# Designing a minibinder against RimM

The target is the ribosome maturation factor RimM from Bacteroidales: MLLSVARVSKLFGVEGGVLLNLYTTFPDDFSTEEPLFVKIDSLAVPLFCDRFERRGKTNALATFADIDSARRAEEFIGRELYLEHEDDENDEFYLEDLIGFRVRIGTLKGEITDYYDSEANPLFEVEIGGKRILVPAVEEFIAGIDFEGRTVKMVLPEGLIEL

The starting design is a 65-residue minibinder: MTEEEIMRKYGIDEEDMEFLIEYFGPEDGKRLSMEENIRFMQILQKYDLNSSEFVRYMMDLVRNR

Here is the predicted structure of the unmutated complex.
């Protein structure tokens, strides 16, 4: 899965450097050994950084391999940059596959007992302490999935689950 | 069950029922925001709707509309 992590905001220098606006999704441990991707005509094109220097929390200076002039860098102004998310390596799973997994929601522990497929808003049925709770199966509520341990960690506002 | 029958059975007011119908069967395929997903869970708690029976009534309702 490609996750948007930055946008090219403007040129920097005359040798193809750019200033990036970093989204909050941009990892603190980014390595120039990893490609950034730009989408061109729905095709993800890898860009490898020759240099990458953070400037504060929201900006970075970057140069890319094979982009060595401001003229060539101009076509990237305004474009979003993406990273491969590690969870994408096995992103060919279905939400039904999580039935039977343990669930941790804060200090509460439970189990996913069923799944209801709706077009845009799928729901998990979760059993906690003998009670059923319907939880939207959305990325914002799912903090992590451990397939080997068969456990899902969810993050929900407190007070939404009363036992 | 009809919309009115579901509302009567669970005591759901009109505003919350309109939200639930959109949640289960969005006409434009729009993905709901985090705030709307929280509101959904609050409505389920408010009326004690955490049951497979309720889900099936709603899915049948929006499918046959």

The site on RimM combines strands and loops. The strands present Tyr116, Leu123, Leu134 and Pro136, along with acidic Asp114 and Glu125. The loops supply Asn121 and a hydrophobic group comprising Phe141, Leu156, Pro157 and Leu160. The binder meets this surface mainly through helix 3, supported by helices 2 and 4 and the connecting loops.

All structures and binding outcomes here are computed, and none comes from a measurement. Each step mutates the template, meaning the best design so far. Residues below belong to the binder unless marked as the target's.

## Step 1: P26E/I38Y

P26E/I38Y is predicted to diminish binding. Ile38 in helix 3 fits against target Phe141, Pro157 and Leu160, whereas tyrosine keeps only the proline contact. Loop residue 26 gives up target Ala120 and brings a negative charge near target Glu119. Poorer packing and repulsion could both contribute.

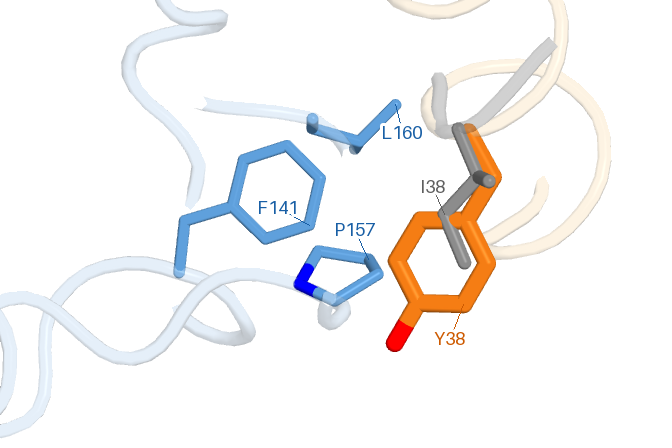
I38Y, with the old side chain gray, the new one orange, and target Phe141, Pro157 and Leu160 blue. Here and below, any dashes link polar atoms that lie close in one sampled model; the discussion ignores those that don't recur across predictions.

## Step 2: Y23P/N50L

Y23P/N50L sharply diminishes predicted binding, and the variant cannot be placed reliably. In the template, Tyr23 lies against target Asn121 and Leu123, while loop residue Asn50 hydrogen-bonds to the backbone of target Leu134. Proline may distort helix 2, and leucine's side chain cannot form hydrogen bonds.

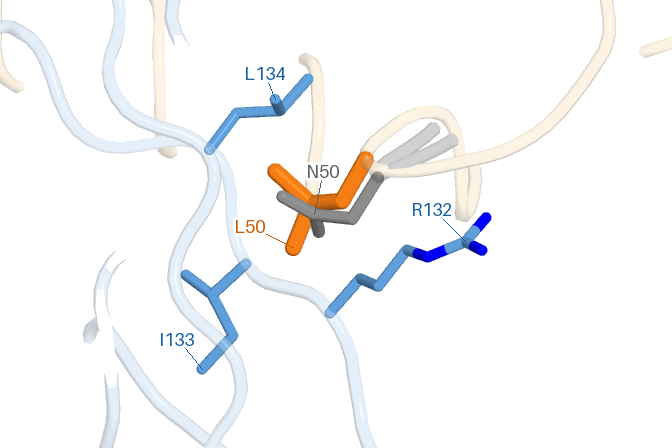
N50L laid onto the earlier pose, near target Arg132, Ile133 and Leu134.

## Step 3: Q45E/S52A

With Q45E/S52A, predicted binding is essentially unchanged. Position 45 in helix 3 trades a hydrogen bond to target Glu162 for a salt bridge with target Lys131. Ala52 in helix 4 touches target Tyr116, as serine does. The new charge pair may offset packing lost elsewhere, and the starting design remains the template.

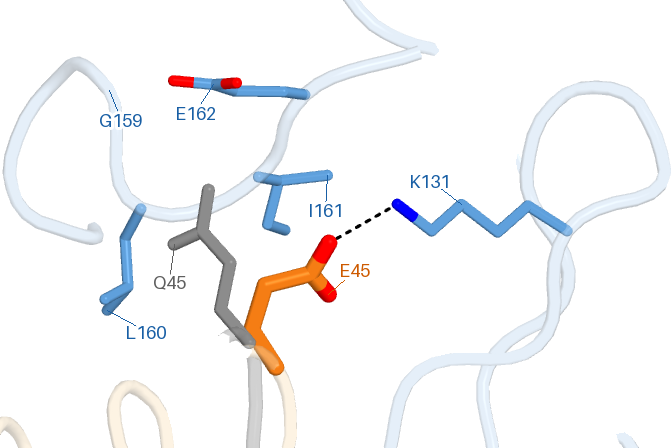
Q45E with target Lys131 and Gly159 through Glu162.

## Step 4: F24V/L44V

The pair F24V/L44V is predicted to diminish binding. Phe24 in helix 2 reaches target Leu123, but the shorter valine merely grazes target Ser118. Val44 in helix 3 preserves the contact with target Leu134. The missing ring is a plausible cause, although Ile38 and Gln42 also lose packing.

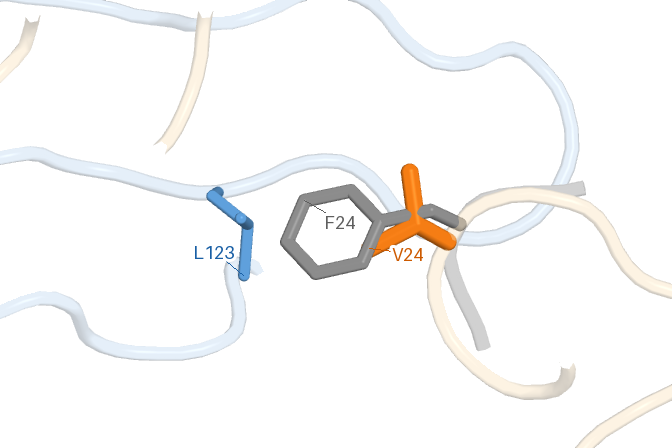
F24V beside target Leu123.

## Step 5: Y23W/S52K

Y23W/S52K is predicted to boost binding and becomes the template. Trp23 keeps tyrosine's contacts and extends to target Pro136. Lys52 still lies against target Tyr116 and adds salt bridges to target Asp114 and Glu125. A broader nonpolar face and a complementary charge both suit their surroundings, so either may explain the gain.

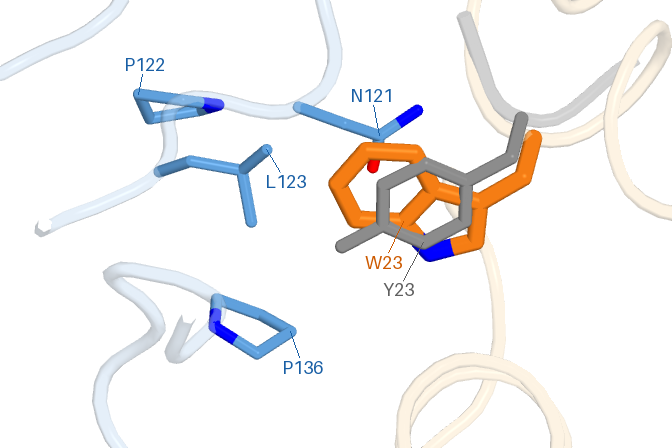
Y23W among target Asn121, Pro122, Leu123 and Pro136.

## Step 6: W23F/L32F

W23F/L32F brings a further predicted boost, and both mutations are kept. Phe23 makes the same contacts as tryptophan, suggesting that one ring suffices. In the loop, Leu32 only brushes target Asn121, whereas Phe32 rests against it and adds a backbone hydrogen bond. Met59 also gains contact with target Tyr116.

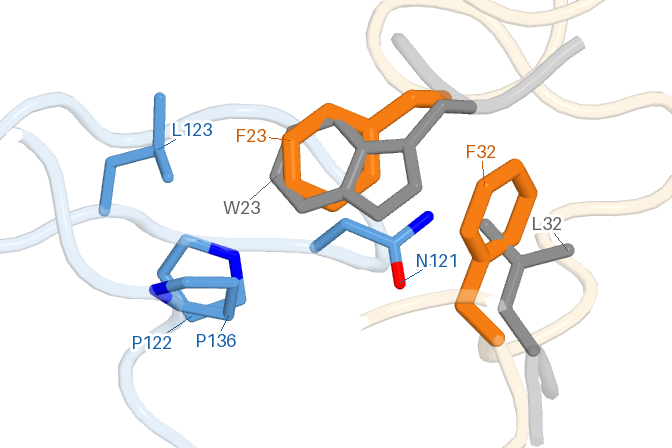
W23F/L32F with target Asn121, Pro122, Leu123 and Pro136.

## Step 7: F32T/V55N

Predicted binding is greatly diminished by F32T/V55N. Thr32 loses the packing and backbone hydrogen bond at target Asn121, and Phe23 loses much of its hold too. In helix 4, Val55 sits against target Tyr116 and Leu134. Asparagine scarcely reaches them, and its polar amide is probably a poor match for that hydrophobic surface.

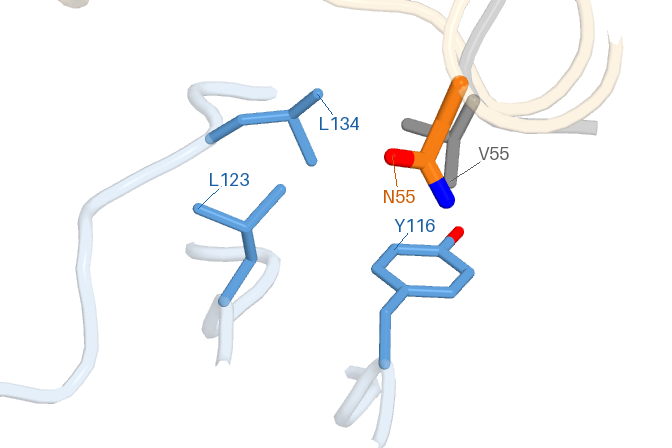
V55N near target Tyr116, Leu123 and Leu134.

## Step 8: F40W/Q45L

F40W/Q45L, both in helix 3, is predicted to diminish binding severely. Trp40 retains target Leu123 and Pro136 and adds a hydrogen bond to the backbone of target Leu134. Leu45 meets target Leu160 but forfeits glutamine's bond, in this template, to the backbone of target Gly159. Phe23, Phe32 and Met41 all lose contacts, so the larger ring may gain locally at its neighbors' expense.

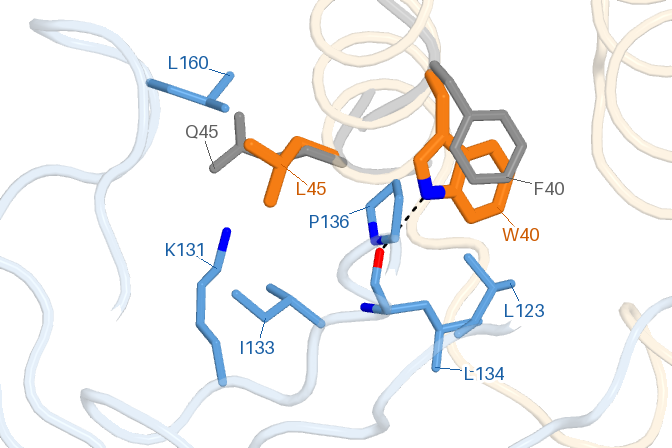
F40W/Q45L with the old binder laid onto the new pose, near target Leu123, Leu134, Pro136 and Leu160.

## Step 9: E18Q/R31P

E18Q/R31P is predicted to boost binding, giving a new template. Position 18 in helix 2 has no lasting target contact before or after. Pro31 replaces arginine's salt bridge to target Glu140 with packing against target Ala120. The contacts alone do not explain the gain, though proline may stiffen the loop in a useful shape.

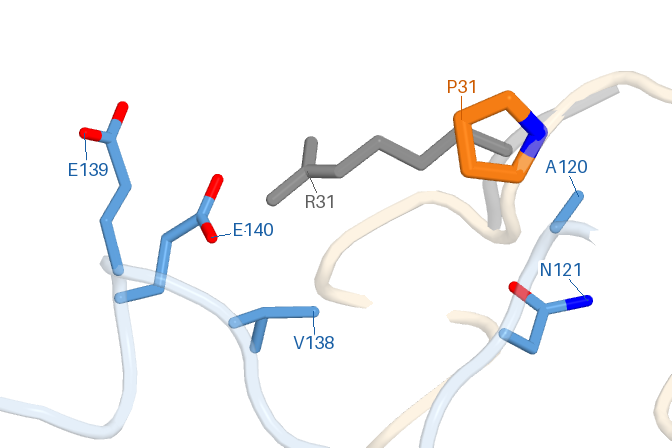
R31P near target Ala120, Asn121 and Glu140.

## Step 10: G29E/M41A

G29E/M41A drastically diminishes predicted binding, leaving no dependable model of the complex. Met41 in helix 3 ordinarily reaches target Val135, Pro136, Phe141, Leu156 and Leu160, a hydrophobic hollow that alanine is probably too small to fill. Replacing flexible Gly29, which skims target Ala120, could also strain its loop.

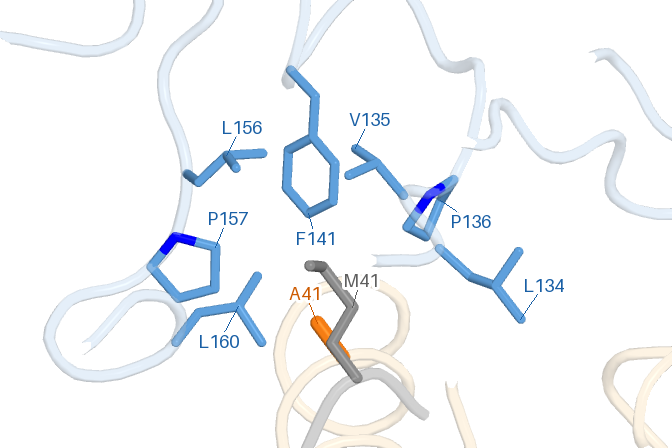
M41A amid target Val135, Pro136, Phe141, Leu156 and Leu160.

## Step 11: L49W/V55Y

L49W/V55Y is predicted to diminish binding greatly. Loop residue 49 loses its glancing contact with target Leu134. Tyr55 keeps target Tyr116 and bonds to the backbone of target Asp117, but leaves target Leu134. Asn50 also loses its hold on the target strand, suggesting that the added bulk displaces this part of the binder.

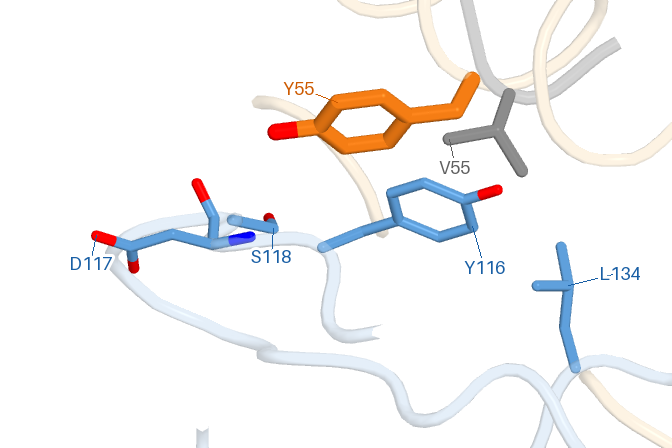
V55Y with target Tyr116, Asp117, Ser118 and Leu134.

## Step 12: M34P/K52S

After M34P/K52S, predicted binding is much diminished. Short, neutral Ser52 loses lysine's salt bridges to target Asp114 and Glu125 and its hydrogen bond to target Tyr116. This agrees with step 5 on the likely value of lysine. However, Pro34 in helix 3 also drops methionine's contact with target Phe141 and may share the responsibility.

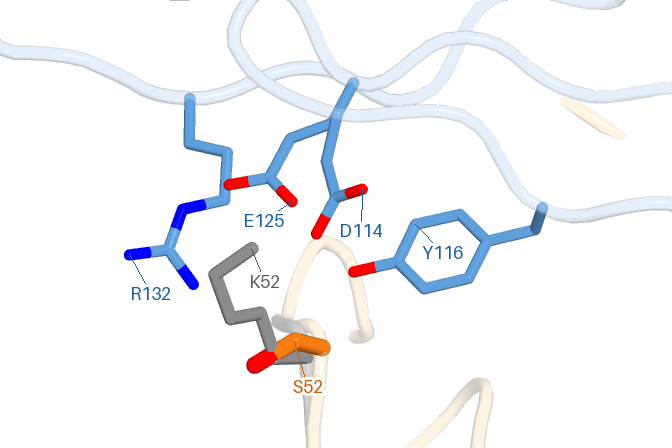
K52S near target Asp114, Tyr116, Glu125 and Arg132.

## Step 13: K30F/N37D

K30F/N37D strongly diminishes predicted binding, although the contacts hardly show why. Loop residue 30 goes from marginal contact to none that lasts, and Asp37 in helix 3 still meets target Pro136 and Phe141. One possible cost is burying a negative charge against these nonpolar residues.

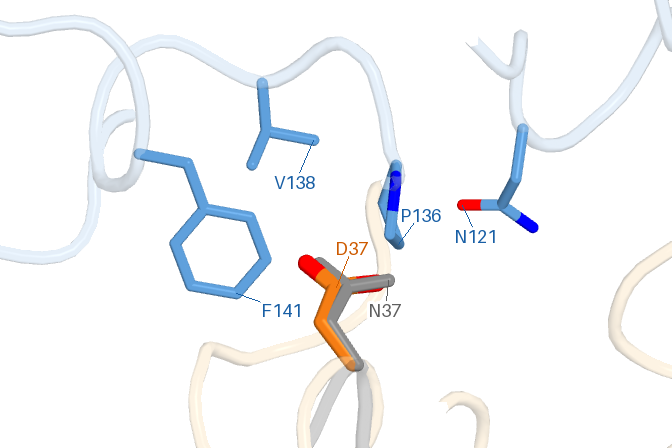
N37D with the old binder laid onto the new pose, near target Pro136, Val138 and Phe141.

## Step 14: E22Q/N50I

E22Q/N50I is predicted to diminish binding steeply. Position 22 in helix 2 stays at the fringe of target Asn121. Ile50 shifts from target Ile133 to Arg132 and cannot bond to the backbone of target Leu134, while Lys52 loses its bridge to target Glu125. As in step 2, a hydrophobic side chain seems a poor substitute for this amide.

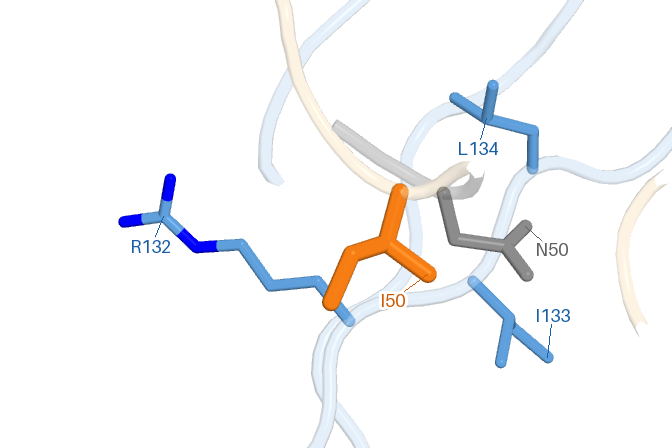
N50I beside target Arg132, Ile133 and Leu134.

## Step 15: Q45R/L49K

Q45R/L49K diminishes predicted binding. Gln45 now bonds to the backbones of target Gly159 and Leu160. Arginine keeps only the first bond and adds a salt bridge to target Glu162. Lys49, like leucine, hardly touches target Leu134. An exposed charge pair may not repay the lost hydrogen bond, or lysine may unsettle the loop.

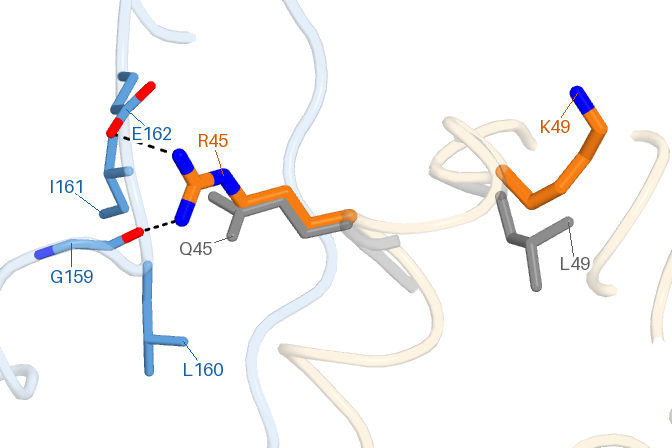
Q45R/L49K with target Gly159 through Glu162.

## Step 16: Q45Y/V55F

Predicted binding is heavily diminished with Q45Y/V55F. Tyr45 exchanges glutamine's hydrogen bonds for packing against target Ile161. Phe55 keeps target Tyr116 but moves from target Leu134 to Leu123, and Lys52 separates from target Glu125. Together with step 11, this suggests that position 55 accommodates rings poorly.

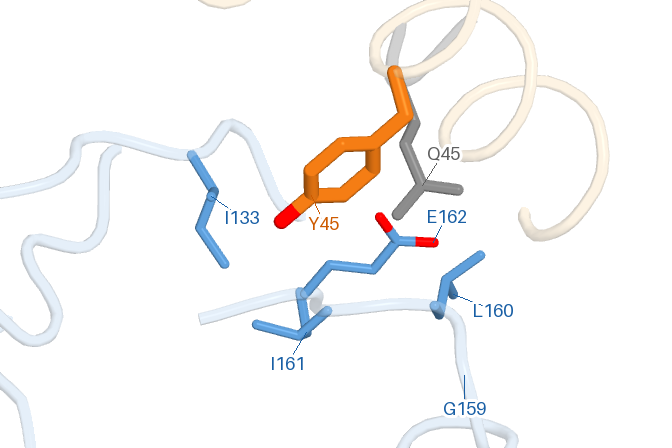
Q45Y near target Ile133 and Gly159 through Glu162.

## Step 17: F32S/Q42M

F32S/Q42M is predicted to diminish binding. Ser32 keeps the backbone hydrogen bond to target Asn121 and adds another, but loses the ring's packing. Met42 in helix 3 meets target Leu160 more fully than glutamine does, while Phe23 slips off target Pro136. The additions apparently fail to replace the aromatic contacts.

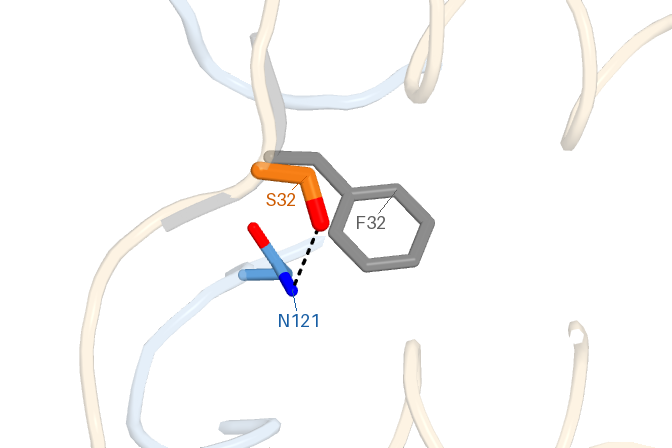
F32S beside target Asn121.

## Step 18: E22S/F23Y

With E22S/F23Y, predicted binding is diminished. Ser22 gives up only a faint contact with target Asn121. Tyr23 holds that residue but loses target Leu123 and Pro136, and Phe32 loses its backbone hydrogen bond. The added hydroxyl may turn the ring away from the nonpolar patch.

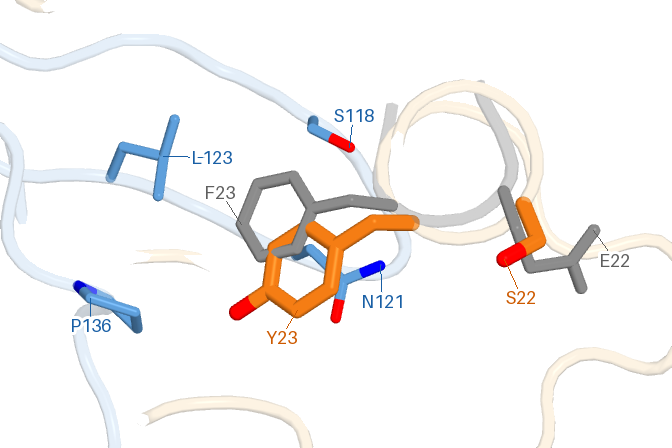
E22S/F23Y with target Ser118, Asn121, Leu123 and Pro136.

## The final design and what RimM favors

The best design is the template from step 9. It carries E18Q/Y23F/R31P/L32F/S52K, has a confidently modelled interface, and is predicted to bind far better than the start.

Its sequence is: MTEEEIMRKYGIDEEDMQFLIEFFGPEDGKPFSMEENIRFMQILQKYDLNSKEFVRYMMDLVRNR

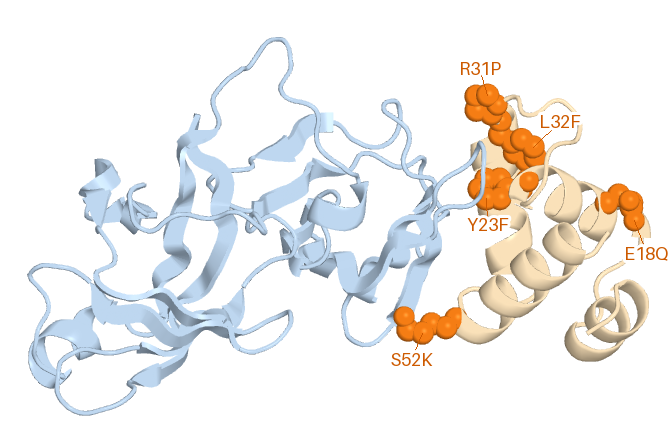
The final complex, with the target pale blue, the binder pale orange and side chains that differ from the start as orange spheres.

Because the mutations come in pairs, preferences at single positions are inferences. The predictions favor a hydrophobic center, with long Met41 and branched Ile38 around target Phe141, and phenylalanines at 23, 24 and 40 against target Leu123. They also favor a loop with Pro31 and aromatic Phe32 against target Ala120 and Asn121, and a small nonpolar Val55 against target Tyr116 and Leu134.

Around that center, the preferred polar residues have specific partners. Lys52 pairs with target Asp114 and Glu125, and the amides of Asn50 and Gln45 bond to target backbone, although glutamate appears tolerable at 45. The predictions argue against shrinking the hydrophobic anchors, placing a negative charge at 26 or 37, making 45 or 50 hydrophobic, or enlarging 38, 40 or 55, even when the larger residue gains a hydrogen bond.